# Minibinder mutations against a bacterial transcriptional regulator

Target, a bacterial transcriptional regulator (possibly a single domain): MALTSDFKKTIRDRAQNDKSFRQALLIEAVSELLADNLDVAKSLLRDYINATIAFEPLAKKIHKNSKSLQRMFSKSGNPTAESLFSVISVLQEAEGIKLTVSVAH

Starting minibinder: SKKTLKEKLVELKIIAKYLGIEFPDFAKKAEKIIEEIEEALEDGDDEEKAEELLEELAELIKKEVKEQLPDDDDMEELVDEIMQ

Predicted starting complex, target first:
Amino acid sequence: MALTSDFKKTIRDRAQNDKSFRQALLIEAVSELLADNLDVAKSLLRDYINATIAFEPLAKKIHKNSKSLQRMFSKSGNPTAESLFSVISVLQEAEGIKLTVSVAH
Amino acid sequence: SKKTLKEKLVELKIIAKYLGIEFPDFAKKAEKIIEEIEEALEDGDDEEKAEELLEELAELIKKEVKEQLPDDDDMEELVDEIMQ
Repeated sequence: MALTSDFKKTIRDRAQNDKSFRQALLIEAVSELLADNLDVAKSLLRDYINATIAFEPLAKKIHKNSKSLQRMFSKSGNPTAESLFSVISVLQEAEGIKLTVSVAH
Repeated sequence: SKKTLKEKLVELKIIAKYLGIEFPDFAKKAEKIIEEIEEALEDGDDEEKAEELLEELAELIKKEVKEQLPDDDDMEELVDEIMQ
């Protein structure tokens, strides 16, 4: 439901070569989590991961099996809060950023 | 075969976030339109209003790209592809 296949190809190519663009993708994924849109957030995180670090190295860093991690972030998967925030923490470190929150009305 | 309005919104939100990193006045304008789209789709289920607002957001994005990123030939094309 989140992103179309044509758009996914475009963002993969751009995210590999444009740091600000992949940061925007990561930021939007977290924003969707905060909006209680887990299915959208999982889809955006999968696209980010596939465009950058890939699931196998990510799984190694958080001490999980790669296939289990991939299933967790699949459409039918239901990641724990621990898994979600462990993944987000690694992605922030890999991107070299620290995400913060502010209040908007 | 055809994109849903919700798919268009998510795709446009990514581009709006990208521009919003560097251009805070744009970020404020885009966020207001995005909120209106979300309300139209959620509470009112008014697809005609949501479609009109999506076009408004796409035009705002393209205007900002032309003004702030004149060397980024591909970004306007991407917005047009989203809206197809």

Every structure and every effect on binding described here was predicted by computer, not measured.

## Trial 1: D72E

The binder's D72, in a loop, formed a salt bridge with target R14. With glutamate there, the design ranked far lower than the starting design, which remained the parent.

The binder shifted on the target. E72 left target R14, packing against target F7 and hydrogen bonding to its backbone, while binder helix 1 lost contacts with target L3 and T4. The charge was unchanged, so the extra length may have suited the original geometry poorly.

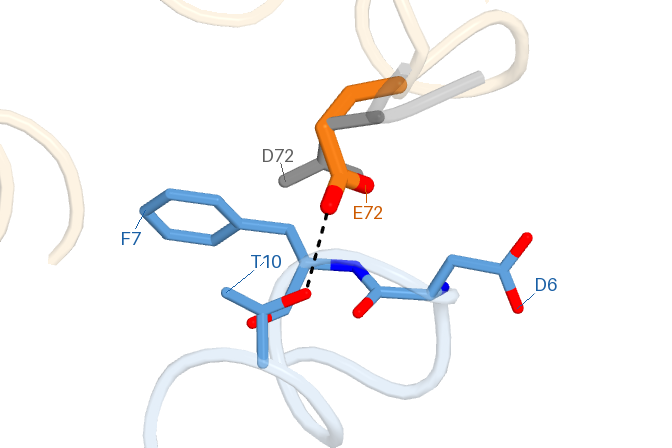
D72E near target D6, F7 and T10, with the old binder laid onto the new pose, the old side chain in gray, the new one in orange and target residues in blue. The close-ups each come from a single predicted structure, whose polar contacts are dashed; only those that persist from model to model count as bonds in the text.

## Trial 2: I14V

I14, in binder helix 1, lay against target L3, F7, F21, L25 and E28. Shortening it to valine left the ranking about level, and the parent stayed.

V14 reached only target F21 and L25. Covering this hydrophobic pair was apparently enough.

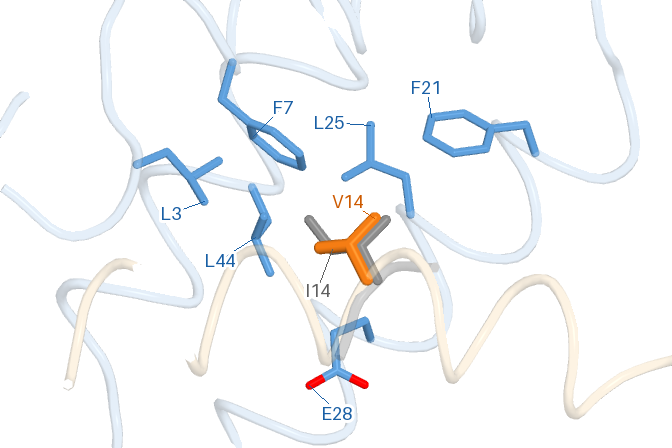
I14V with target L3, F7, F21, L25, E28 and L44.

## Trial 3: Y18N and I82H

Y18, in binder helix 1, hydrogen bonded to target R14 and D18 and packed against target D18, S20 and F21. I82, in binder helix 4, touched target F7. The double mutant ranked far lower and was dropped.

No reliable binding pose emerged. Both mutations put more polar side chains beside aromatic target residues, which probably undermined the packing, but their effects could not be separated.

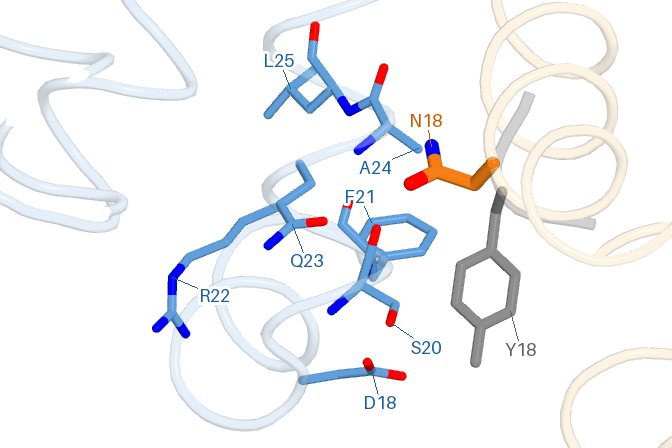
Y18N near target D18, S20, F21 and A24, with the variant laid onto the parent's pose.

## Trial 4: E11F

E11, in binder helix 1, touched target F7 and hydrogen bonded to target T4, including its backbone. Phenylalanine was expected to help binding, and this design became the parent.

F11 settled among target L3, F7, I11 and L44. Binder I14 gained target A24 and L44, and binder L78 gained target I11. In exchange, binder K3 left target T4, and binder V10 and I14 left target L3. Burying a carboxylate is costly, so an uncharged ring probably suited this hydrophobic patch well enough to outweigh the lost hydrogen bonds.

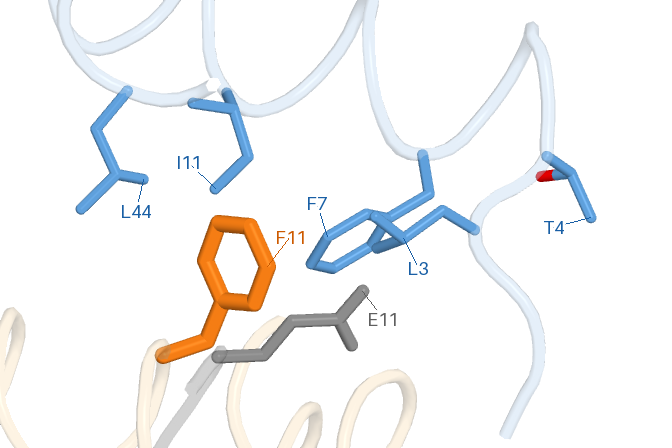
E11F with target L3, T4, F7, I11 and L44.

## Trial 5: Y18M and D72E

The binder's Y18 and D72 both engaged target R14, by a hydrogen bond and a salt bridge respectively. Y18 also contacted target D18, S20 and F21. Together the mutations were expected to hurt, so neither was kept.

M18 still packed against target S20 and F21 but made no hydrogen bonds, and binder M75 lost target F21. This time E72 held the salt bridge. Losing the tyrosine ring may have mattered, although D72E had already ranked lower on its own.

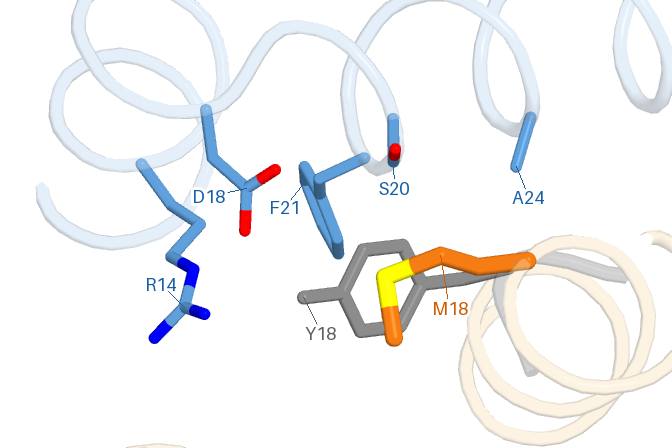
Y18M with target R14, D18, S20, F21 and A24.

## Trial 6: E81Q

E81, in binder helix 4, rested against target F7. Removing its charge made no appreciable difference to the ranking, and the parent was retained.

Q81 only grazed target F7 and T10. The glutamate had formed no salt bridge, so its charge probably contributed little.

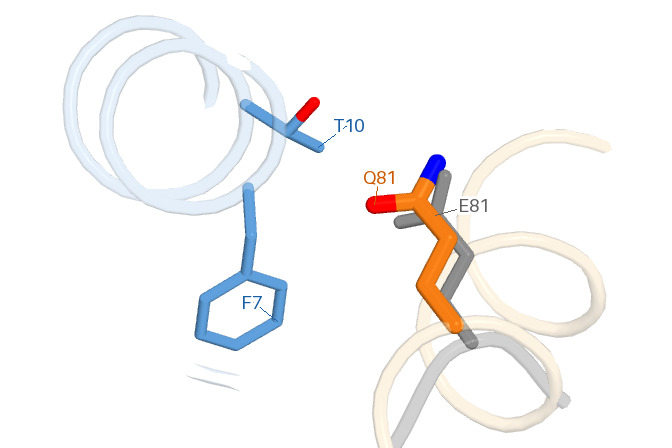
E81Q beside target F7 and T10.

## Trial 7: F11H and E81R

The binder's F11 contacted target L3, F7, I11 and L44, while its E81 touched target F7. The variant ranked about level with the parent and was not carried forward.

H11 kept target F7 and I11, and R81 still reached target F7. Unless the mutations offset each other, a smaller, more polar ring was sufficient at binder position 11, and position 81 tolerated either charge.

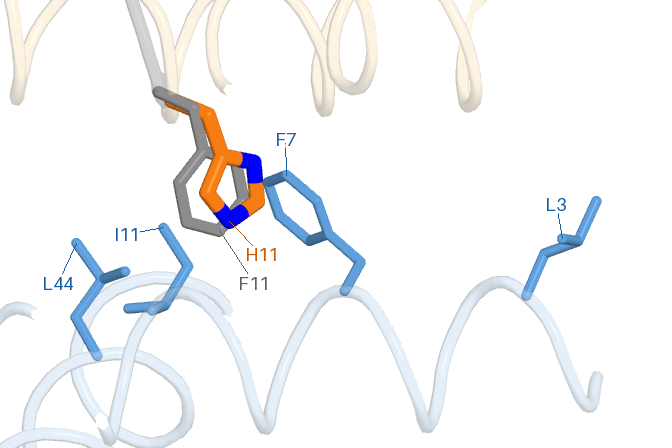
F11H with target L3, F7, I11 and L44.

## Trial 8: V10Y and I14N

In binder helix 1, V10 touched target V40 and L44, and I14 touched target F21, A24, L25, E28 and L44. This pair of mutations was expected to hurt badly and was discarded.

The binder could not be placed with confidence. Tyrosine may have been too bulky for the valine's space, and asparagine would have put a polar amide against a largely hydrophobic surface. Either could have been responsible.

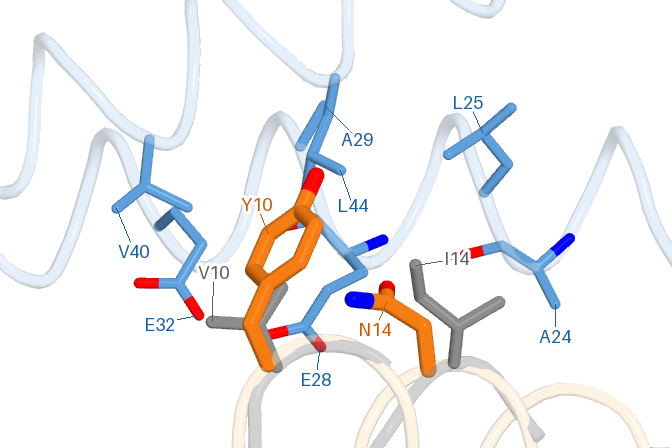
V10Y and I14N near target L25, E28, V40 and L44, with the variant laid onto the parent's pose.

## Trial 9: V10L

The binder's V10 sat against target V40 and L44. Leucine ranked lower, so valine stayed.

L10 kept those contacts and extended to target E28 and E32, while binder F11 lost target L3 and L44. The longer side chain may have crowded the site, bringing nonpolar bulk up against the glutamates that paired with binder K13.

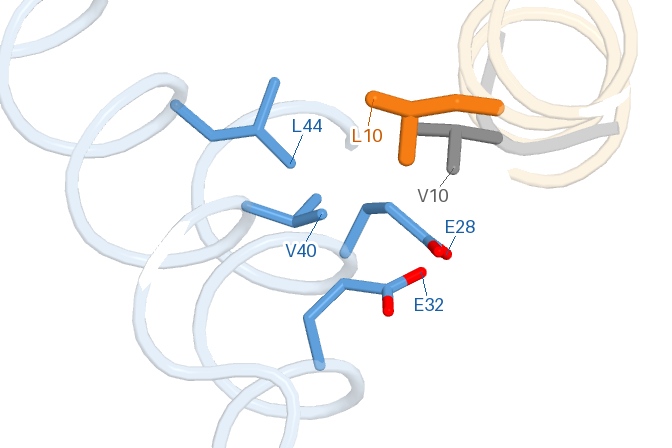
V10L with target E28, E32, V40 and L44.

## Trial 10: E7Q and I21M

In binder helix 1, E7 packed against target L3, and I21 only brushed target S20 and Q23. The double mutant ranked higher and became the new parent.

Q7 kept the contact with target L3, and M21 packed against target Q23 and A24. Flexible methionine may have reached the target helix more easily than branched isoleucine, and neutral glutamine may have been a better neighbor for leucine. Neither mutation was tested alone, so the gain belonged to the pair.

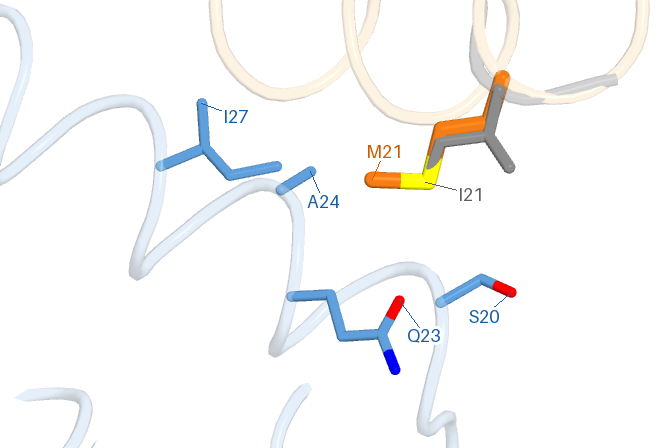
I21M with target S20, Q23, A24 and I27.

## Trial 11: D72R and I82V

The binder's D72 paired with target R14, and its I82 leaned on target F7. The ranking fell far below that of the parent, which was kept.

R72 formed a salt bridge with target D18 but lay close to the like charge of target R14, which now paired with binder D74. Binder Y18 lost its hydrogen bond to target R14 and its packing on target D18, and binder M75 lost target F21. V82 still touched target F7. Charge repulsion was a plausible cause, though a cost from the smaller valine could not be excluded.

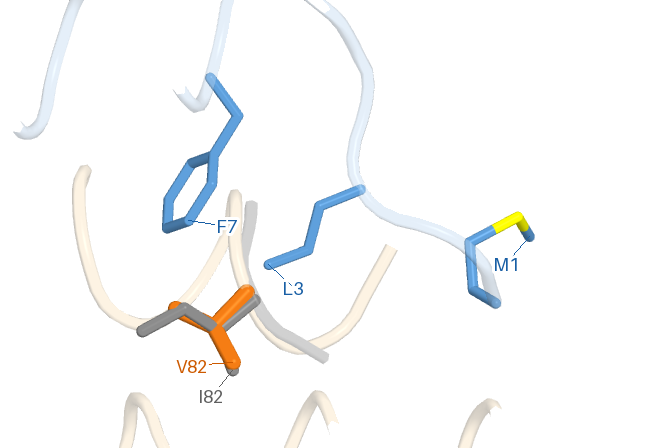
I82V with target M1, L3 and F7.

## Trial 12: L78I

L78, in binder helix 4, contacted target F7, I11 and F21. Isoleucine was expected neither to help nor to hurt, and it was not adopted.

I78 packed against target T10 instead. The contacts did not explain why leaving the hydrophobic patch cost so little.

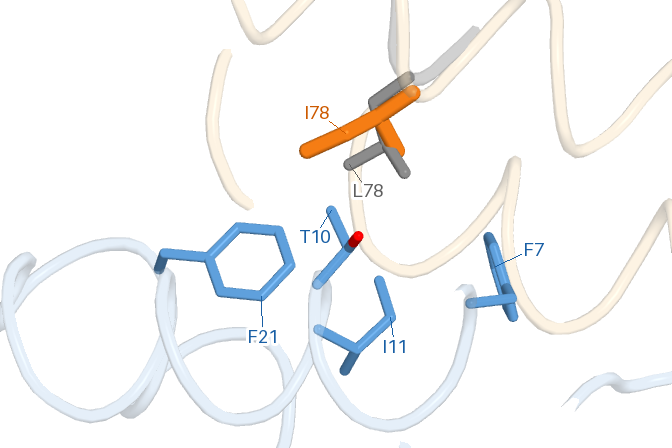
L78I with target F7, T10, I11 and F21.

## Trial 13: Y18W

The binder's Y18 hydrogen bonded to target R14 and D18 and lay against target D18, S20 and F21. Tryptophan ranked about the same, leaving the parent in place.

W18 packed against target S20 and F21 and hydrogen bonded to S20, while binder L78 lost target F21. Set beside the asparagine and methionine variants, this suggested that an aromatic ring able to hydrogen bond mattered more than its exact partners, though both of those variants carried another mutation.

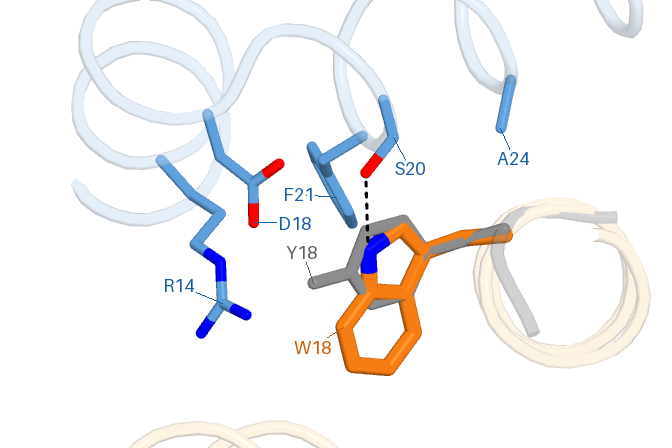
Y18W with target R14, D18, S20, F21 and A24.

## Trial 14: K13H

K13, in binder helix 1, packed against target E28 and formed salt bridges with target E28 and E32. Histidine left the ranking essentially unchanged and was not kept.

H13 retained the packing but neither salt bridge, and binder M21 picked up target S20. The ion pairs apparently added little, perhaps because water competes well for charged groups at a protein's surface.

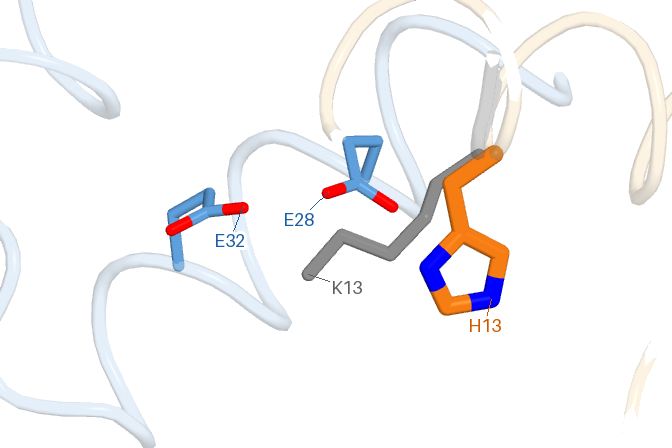
K13H beside target E28 and E32.

## Trial 15: E31D

E31, in binder helix 2, had no consistent contact with the target. No real effect on binding was expected from aspartate, and the parent stood.

D31 made no lasting contact either, although binder M21 again gained target S20. A conservative change outside the interface presumably had little to act on.

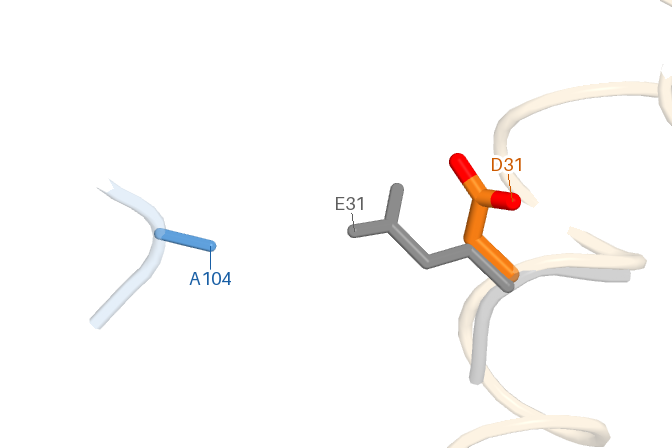
E31D with target A104.

## Trial 16: D72E and Q84G

The binder's D72 held its salt bridge with target R14, and its C-terminal Q84 just skimmed target M1. This variant ranked lower and was set aside.

E72 kept the salt bridge and G84 remained marginally in touch with target M1, so the contacts did not account for the drop. Glycine could have contributed, but every design carrying D72E ranked below its parent, which pointed to a preference for the shorter acid.

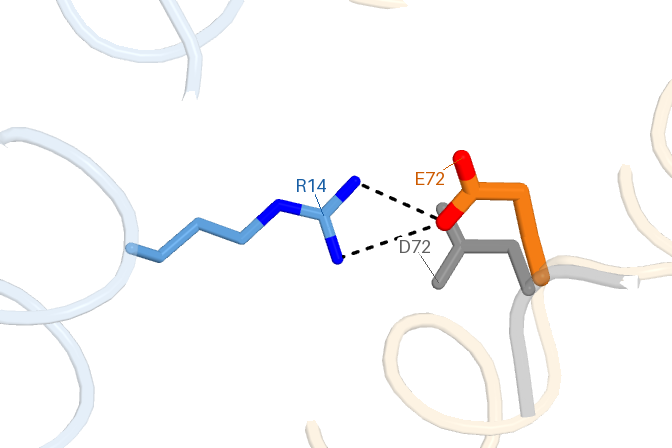
D72E beside target R14.

## Final design

The best design came from trial 10 and carried E7Q, E11F and I21M. It ranked far higher than the starting design, and its interface was predicted with confidence.

Final sequence: SKKTLKQKLVFLKIIAKYLGMEFPDFAKKAEKIIEEIEEALEDGDDEEKAEELLEELAELIKKEVKEQLPDDDDMEELVDEIMQ

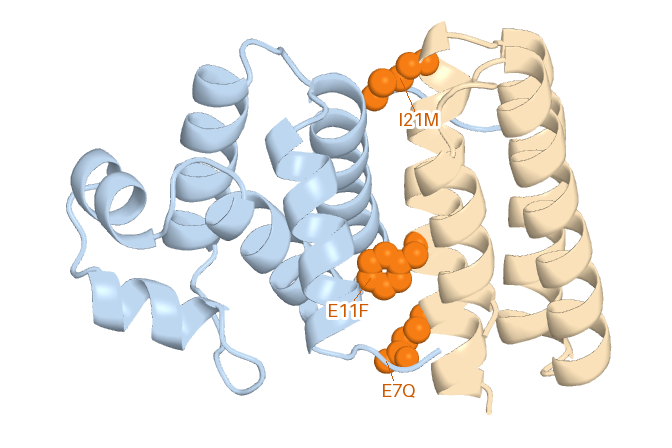
The whole final complex, with the target in pale blue, the binder in pale orange and the side chains that differ from the start as orange spheres.

## What the target wanted from a binder

The predictions favored covering the target's hydrophobic surface, made up of L3, F7, I11, F21, L25, V40 and L44, with binder helices 1 and 4. Binder position 11 did better with a ring against target F7 and I11 than with glutamate. Position 10 favored compact valine, and position 14 accepted isoleucine or valine. Binder M75, L78 and I82 completed the packing around target F7 and F21, with isoleucine also tolerated at 78.

Near target R14, the predictions favored aspartate at binder position 72 and tyrosine or tryptophan at 18. Glutamine at binder position 7 and methionine at 21 were favored as a pair. Binder K13 and K17 complemented the acidic patch at target E28 and E32, although the salt bridges from K13 appeared dispensable and K17 was never varied. Charge at binder position 81 seemed to matter little.

The clearest things to avoid in the binder, by these predictions, were a longer side chain at 72 and extra bulk at 10. Positive charge at 72 and more polar replacements at 14, 18 or 82 also looked risky, but they were tried only alongside other mutations.